Biochemist: Which surface does this minibinder cover on its target, a bacterial fluoroacetyl-CoA-specific thioesterase-like domain-containing protein?

The target sequence is: MSQKLKQNQTSEAVLTVKPSDLASALPLTSEDSFPEVFATSRMIALMELAAARMMKPLLKQEELSVGVGVNIIHTAATTVGEEVKAVARFLKLEGKLYHFSVEVFDNGGLVGKGEHTRAIVATERLINSAKKRLNKEL

The 87-residue starting binder is: NDDEDLKKLSEEELMRRFAAMVLEGSRESLVALLDFVERSGNKSLEKRYDDSHQLAITAMFQGQGSSVDDYFKLLRKHFIEAYRRSQ

Here is the predicted structure of the unmutated complex.
């Protein structure tokens, strides 16, 4: 019997904001500059981790989940040393697409929210397909 | 009705209903198809659905679609191609 998620089931991911989690860690050159607050890209990563943890029991051997879509708002800044928590909530399965609401909190309350979609992939198939697409220049 | 005992249906009847839902091809029909497959308990149909999903999601990541609707179009395409290969 296939394992199923229950509507409104939740899962979490927590981190303490490190310097490497700040937007100021994102520059690729010295001409890039960003503030010393929790990066939106790192918040999204934490949201994905919360959802992926919920999906882990569903995975067969050689499968992983991947993000298909992210639509979020970052609504408050968080400084280094603060704890942040992402909460994913399962909304529905549409075909084999898993839809979640995602929220992130610090000690001051809600700092980000939105929706996230994930799918289960056969990892080798995905990687081989990516190599094939990128080799078209040969 | 919603409580029909799909486990009593022959393999041939299950396949016929599967094919009919694929040919209808709406997003709603393909969502309902998963429920049909799971309620049937038929492992071959479960595998068929999952194989087509894997092909569809991989095609999405190759740039062949950009929406949930495109995912379902690709899903249907791969169901049909799988049928042709099994003939």
């Amino acid at each position: 019997m296939s394992q199923k998620l229950k509507q409104n089931q939740t899962s979490e991911a927590v981190l303490t904001v490190k310097p490497s989690d700040l937007a100021s860690a994102l520059p690729l050159t010295s001409e890039d500059s960003f503030p010393e607050v929790f990066a939106t890209s790192r918040m999204i990563a934490l949201m994905e981790l919360a959802a992926a943890r919920m999906m882990k029991p569903l995975l067969k051997q050689e499968e992983l989940s991947v993000g298909v879509g992210v639509n979020i708002i970052h609504t408050a800044a968080t400084t280094v040393g603060e704890e942040v928590k992402a909460v994913a909530r399962f909304l529905k399965l549409e075909g084999k697409l898993y839809h979640f609401s995602v929220e992130v909190f610090d000690n001051g309350g809600l700092v980000g929210k939105g929706e996230h979609t994930r799918a289960i992939v056969a990892t080798e198939r995905l990687i081989n397909s990516a190599k094939k697409r990128l080799n078209k220049e040969l | 009705n919603d409580d029909e005992d799909l486990k009593k249906l022959s393999e041939e009847e299950l396949m016929r209903r599967f094919a009919a839902m694929v040919l209808e091809g709406s997003r709603e029909s393909l969502v309902a198809l998963l429920d049909f497959v799971e309620r049937s308990g038929n492992k071959s149909l479960e595998k068929r659905y999952d194989d087509s999903h894997q092909l569809a999601i991989t095609a999405m990541f190759q740039g062949q679609g950009s929406s949930v609707d495109d995912y379902f179009k690709l899903l249907r395409k791969h169901f049909i191609e799988a049928y042709r290969r099994s003939q």

Structural biologist: It covers several strands, a loop and a neighboring helix. Binder helices 2 and 4 meet the target's stretch from E94 to L97, while helix 3 runs across target I120 to A122 and reaches the helix carrying R125, L126 and S129. The structures and binding effects we discuss, however plausible, are computed rather than measured.

Biochemist: What happens in the first trial, L34→T + T58→D?

Structural biologist: The pair is predicted to destabilize the complex greatly. Binder L34 originally rests on target G95, and binder T58 on target R125, but the variant has no reliable pose. Neither mutation can be blamed individually, and the starting design remains the current lead.

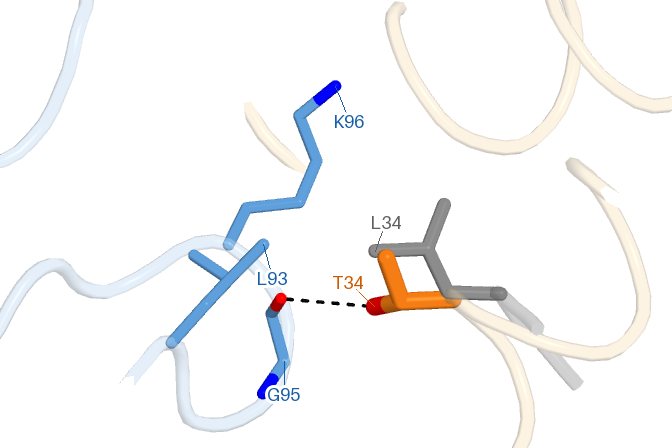
L34→T near target L93, G95 and K96, with the old side chain gray, the new one orange and target residues blue. Throughout, dashed lines are the polar contacts of just the one model drawn; the discussion ignores those that don't recur across predictions.

Biochemist: And Y49→K + F72→S?

Structural biologist: It ranks far lower, with no dependable placement. Binder Y49 normally lies against target K96, and binder F72 covers target E94 and G95. Losing both rings, and putting a lysine beside a lysine, could each contribute.

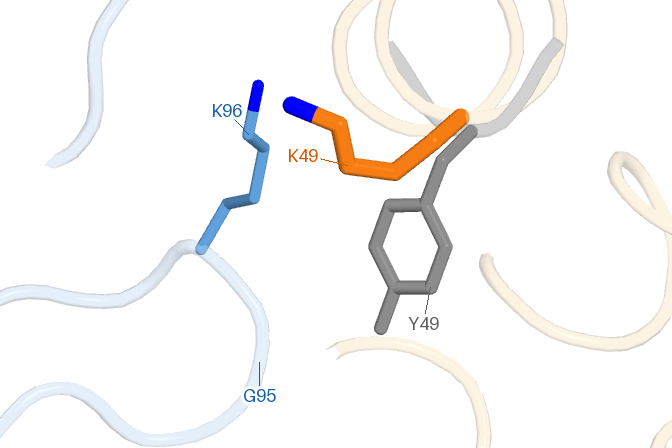
Y49→K overlaid on the earlier design's pose, beside target G95 and K96.

Biochemist: What does E38→P do?

Structural biologist: Predicted binding is sharply reduced, and the pose becomes uncertain. Proline cannot keep the glutamate's salt bridge to target K4, and it may also distort binder helix 2, so the effects of charge and shape are entangled.

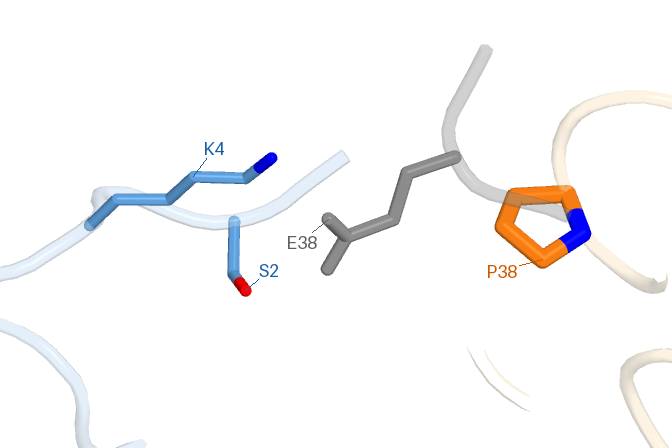
E38→P with target S2 and K4.

Biochemist: How does F72→L fare?

Structural biologist: It is disfavored by the calculation. Where phenylalanine covers target E94 and G95, leucine only grazes G95. Binder V68 also shifts from target L97 to E94, and binder D50 gains a salt bridge to target K60. A broad ring seems to fit this turn better.

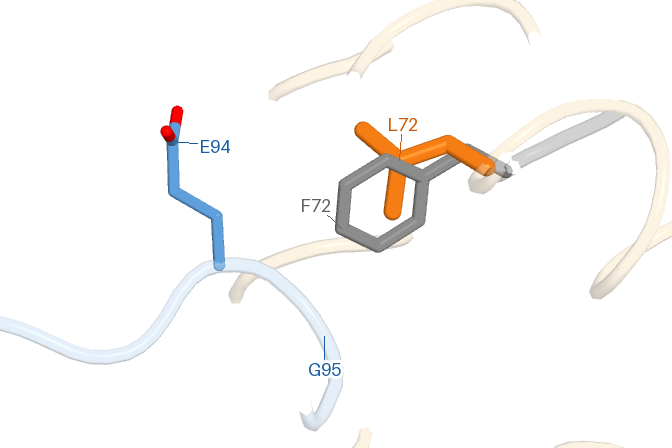
F72→L beside target E94 and G95.

Biochemist: What about its neighbor, with Y71→L?

Structural biologist: That is expected to reduce affinity greatly. The tyrosine in helix 4 leans on target L97, whereas the leucine variant cannot be placed with confidence. Hydrophobic character alone appears insufficient here.

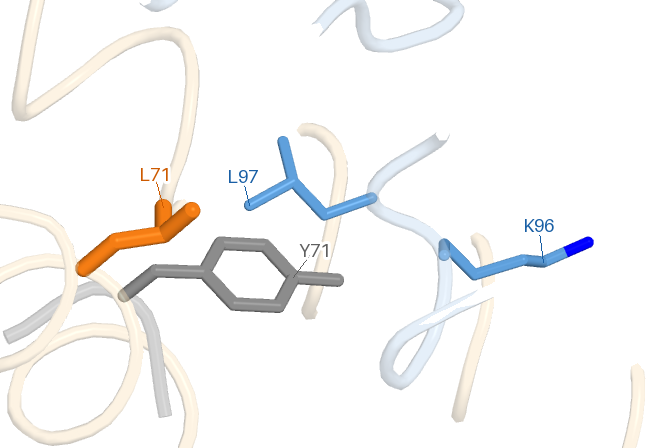
Y71→L near target K96 and L97.

Biochemist: How does R27→Q + D50→K compare?

Structural biologist: It ranks far below the current lead, without a trustworthy pose. The mutations remove the charges behind two salt bridges, binder R27 to target E94 and binder D50 to target K96. Although D50 also sits near the like-charged target E63, any relief from reversing its charge apparently fails to compensate.

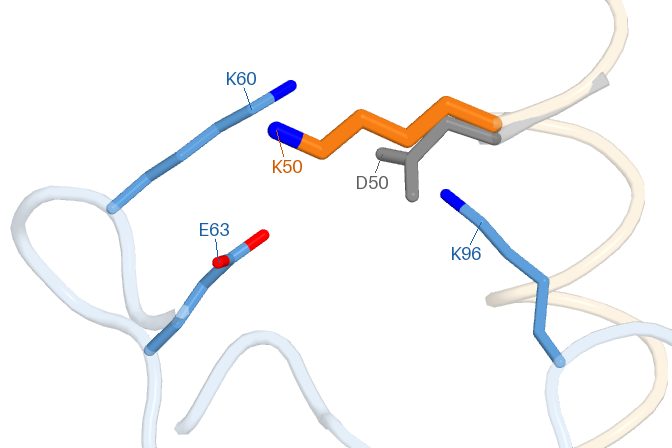
D50→K superimposed on the earlier design's pose, with target K60, E63 and K96.

Biochemist: What comes of T58→L + Y71→F?

Structural biologist: The calculation strongly disfavors it. The original side chains touch target R125 and L97, respectively, but no clear arrangement emerges for their replacements. This trial alone cannot separate the two mutations.

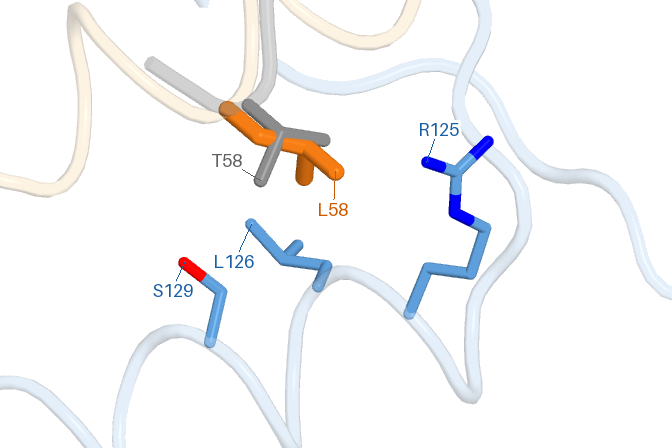
T58→L facing target R125, L126 and S129.

Biochemist: And V31→N + F72→N?

Structural biologist: Predicted binding is reduced. Binder N31 keeps the valine's contact with target E94 and adds hydrogen bonds to that residue and the target G95 backbone. Binder Y71 gains one to the target K96 backbone. However, binder N72 makes no lasting contact, so the lost ring packing may outweigh those new bonds.

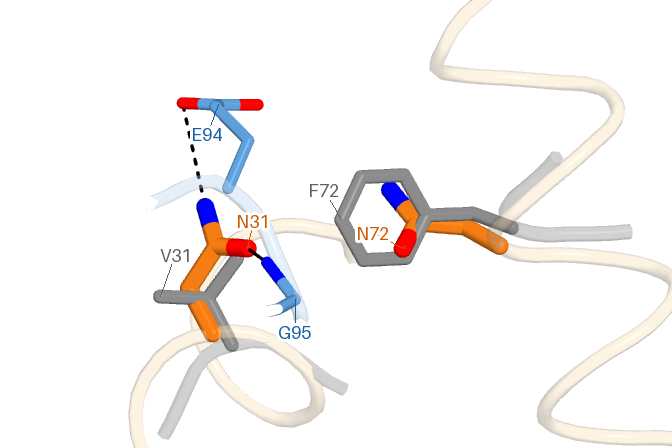
V31→N + F72→N around target E94 and G95.

Biochemist: What does Y71→F do by itself?

Structural biologist: It is predicted to destabilize the complex severely, leaving no convincing pose. This mutation could therefore account for the earlier result with T58→L. Only a hydroxyl is removed, and the tyrosine's packing against target L97 doesn't explain the effect. Its hydrogen bond in the previous trial suggests a polar role, though the current lead lacks that bond.

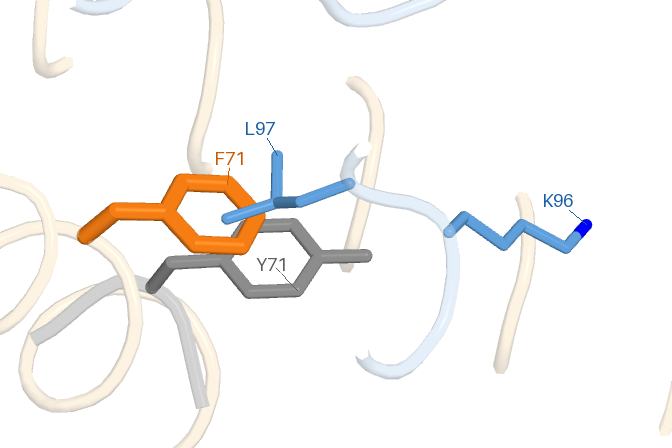
Y71→F beside target K96 and L97.

Biochemist: How about T58→F?

Structural biologist: Predicted binding is improved, and this becomes the current lead. Threonine touches only target R125, while phenylalanine spreads over V121, R125, L126 and S129. The ring probably fills space between the target's strand and helix. Binder D51 also gains a salt bridge to target R125, although binder Q54 loses its hydrogen bond to the target I120 backbone.

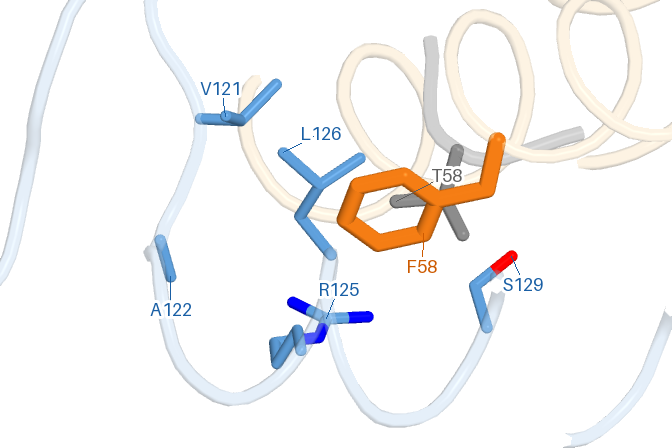
T58→F among target V121, A122, R125, L126 and S129.

Biochemist: From there, what does Q54→R + F58→G give?

Structural biologist: A design that ranks far lower and has no settled pose. Binder Q54 normally hydrogen-bonds to the target A122 backbone, and arginine would bring a positive charge near target R125. Glycine gives up the ring's packing and may loosen helix 3. Either mutation could be costly.

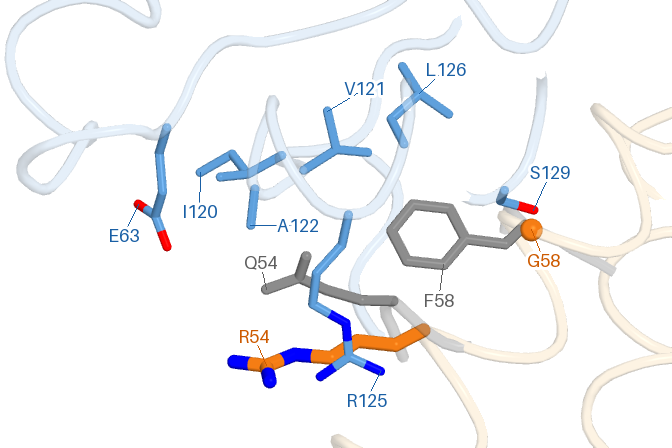
Q54→R + F58→G with target residues including V121, A122, R125 and L126.

Biochemist: And L34→T + H53→Q?

Structural biologist: A large reduction in affinity is expected. In the current lead, binder L34 meets target G95, while binder H53 lies against target K96 and hydrogen-bonds to the target I120 backbone. The variant's placement is too uncertain to say what survives. Both trials containing L34→T include another mutation, so its own effect stays unknown.

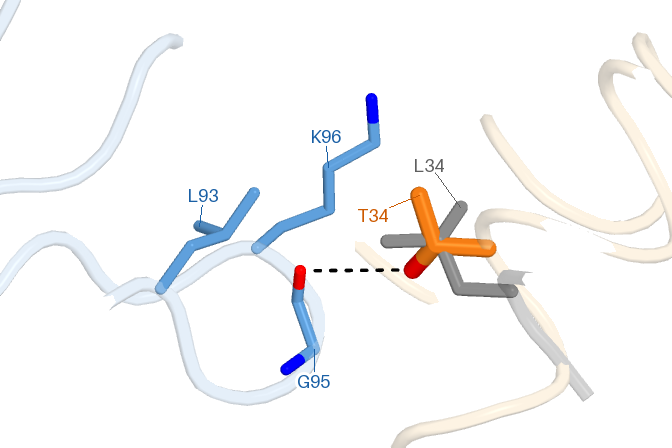
L34→T alongside target L93, G95 and K96.

Biochemist: What is the result of V31→A + Q62→S?

Structural biologist: The pair is favored by the calculation, and both mutations carry forward. Like valine, alanine touches target E94. Serine retains the glutamine's contact with target R133 but drops its hydrogen bond to target S129. These contacts don't explain the gain, and neither mutation can take sole credit.

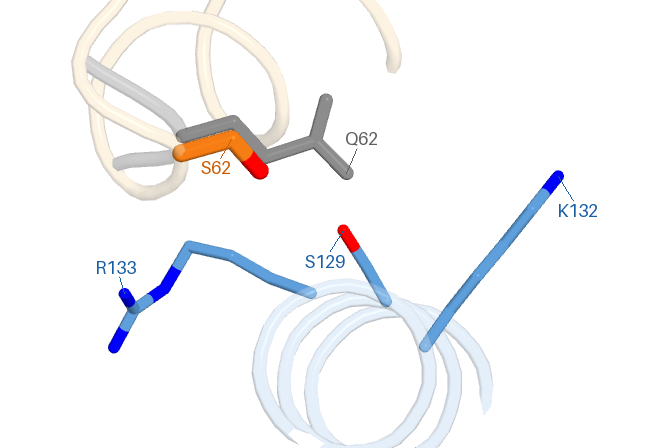
Q62→S near target S129, K132 and R133.

Biochemist: What follows from A31→L?

Structural biologist: It ranks lower. Leucine still touches target E94, but binder L34 loses target G95 and binder V68 loses target L97. The extra bulk may push neighboring contacts apart, a cost apparently not repaid by a new hydrogen bond from binder Y71 to the target K96 backbone.

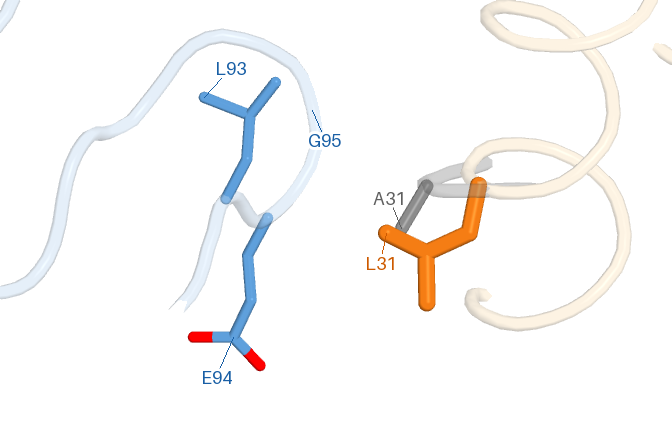
A31→L beside target L93, E94 and G95.

Biochemist: How does F61→E turn out?

Structural biologist: It is predicted to destabilize the complex. Phenylalanine spans target V66 and L126, whereas glutamate reaches only L126. A carboxylate is costly to strip of water and probably suits this hydrophobic patch poorly. The salt bridge from binder E38 to target K4 also disappears.

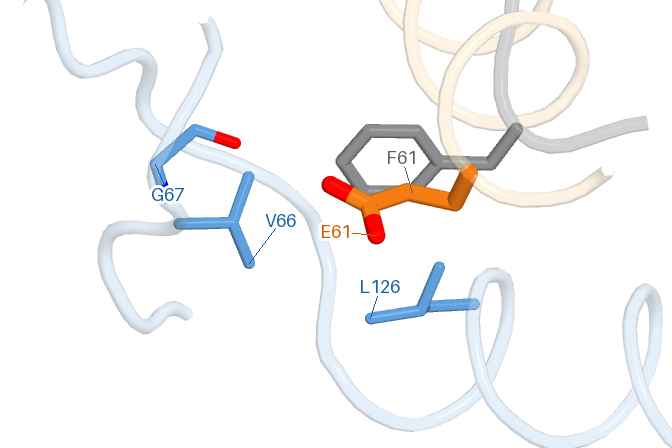
F61→E with target V66, G67 and L126.

Biochemist: What about F58→A + S66→D?

Structural biologist: Predicted binding is reduced. Binder A58 touches target R125 and makes a backbone hydrogen bond to target S129, but misses V121 and L126. Binder D51 loses its salt bridge too. Binder position 66, in a loop, has no persistent target contact either way, making the missing ring the likelier cause, though it isn't isolated.

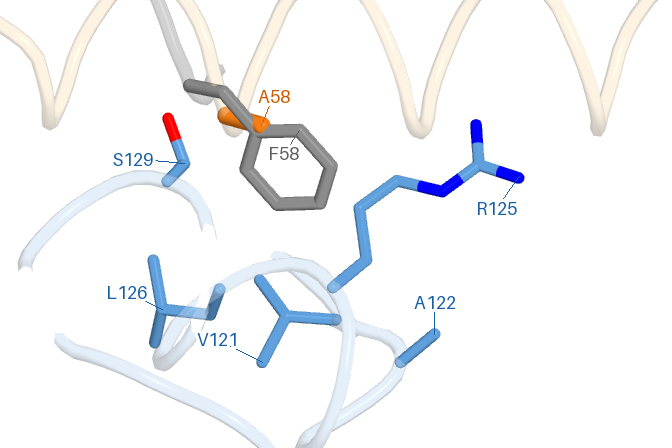
F58→A opposite target V121, A122, R125, L126 and S129.

Biochemist: And L34→A + F61→Y?

Structural biologist: Together they are expected to enhance affinity, and both join the current lead. Tyrosine preserves the ring's packing on target V66 and L126 and adds a hydrogen bond to the target G67 backbone. Alanine keeps target G95 but lets go of K96. Elsewhere, binder D50 is no longer close to target E63, and binder F72 loses target G95. The added bond is a plausible benefit, but the credit belongs to the pair.

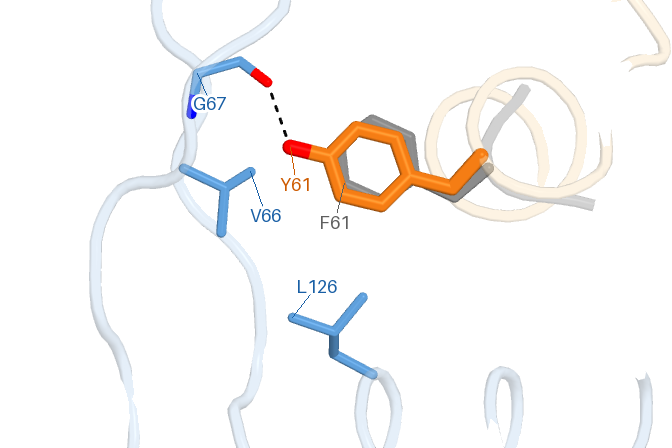
F61→Y beside target V66, G67 and L126.

Biochemist: Where does Q54→N + F58→T land?

Structural biologist: It ranks below the current lead. Glutamine here bonds to the backbones of target I120 and A122, while the shorter asparagine keeps only the A122 bond. Threonine still touches target R125, L126 and S129, but both positions lose target V121. Reduced reach seems to matter more than a new hydrogen bond from binder S62 to target S129.

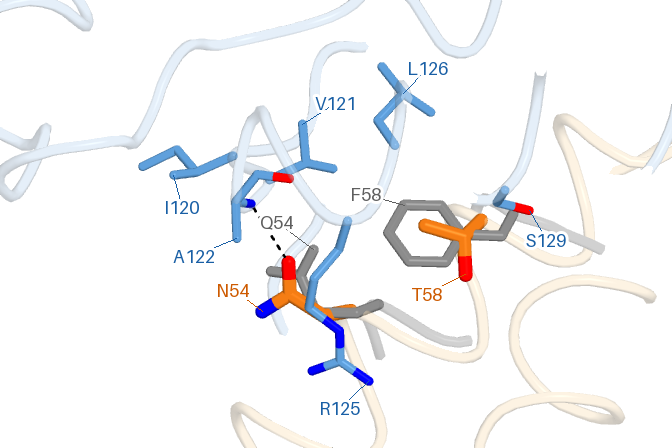
Q54→N + F58→T with target I120, V121, A122, R125, L126 and S129.

Biochemist: What does Y49→W + D51→Y do?

Structural biologist: It is heavily disfavored by the calculation. Tryptophan only brushes target K96, where tyrosine rests against it. At binder position 51, simple packing replaces the salt bridge to target R125, and binder Q54 loses contact with that arginine. Larger side chains seem no substitute for fit and complementary charge, though their separate costs are unknown.

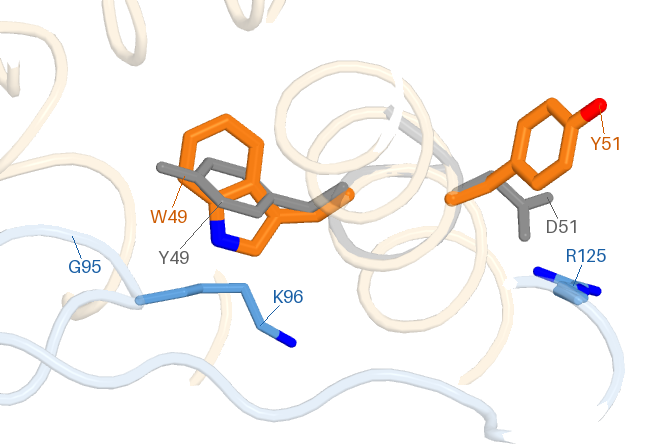
Y49→W + D51→Y near target G95, K96 and R125.

Biochemist: Which design ranks highest overall?

Structural biologist: The one carrying V31→A + L34→A + T58→F + F61→Y + Q62→S. It ranks far above the start, and its interface is predicted with confidence.

Its sequence is: NDDEDLKKLSEEELMRRFAAMVLEGSRESLAALADFVERSGNKSLEKRYDDSHQLAIFAMYSGQGSSVDDYFKLLRKHFIEAYRRSQ

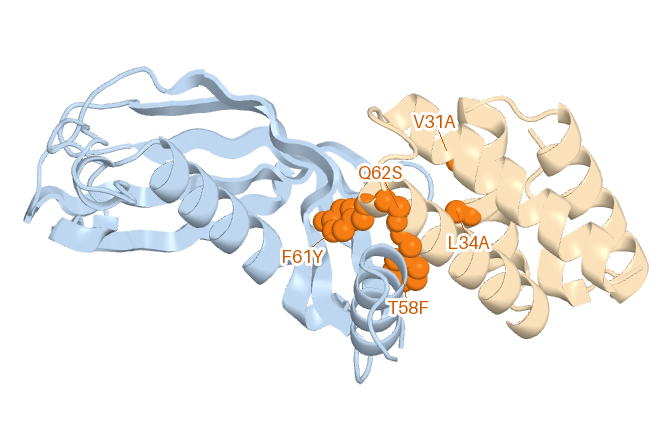
The whole final complex, with the target pale blue, the binder pale orange and side chains that differ from the start as orange spheres.

Biochemist: So what does this target want from a binder?

Structural biologist: The predictions favor aromatic rings on helix 3: binder F58 against target V121 and the adjacent helix, and binder Y61 across target V66 and L126, bonded to the G67 backbone. Nearby, binder I57 covers target A119 and V121, while binder H53 and Q54 hydrogen-bond to that strand's backbone. Around target E94 to L97, they favor keeping binder Y49, F72 and Y71, including its hydroxyl. Small residues suffice at binder positions 31, 34 and 62, although each arrives as part of a pair. Complementary charges complete the interface, with binder R27, E38, D50 and D51 meeting target E94, K4, K96 and R125, respectively.

On the binder, the predictions argue against leucine's bulk at 31, proline at 38, a negative charge at 61, and trimming the side chains at 71 or 72. Combinations that shrink F58 or remove salt bridges are disfavored as well.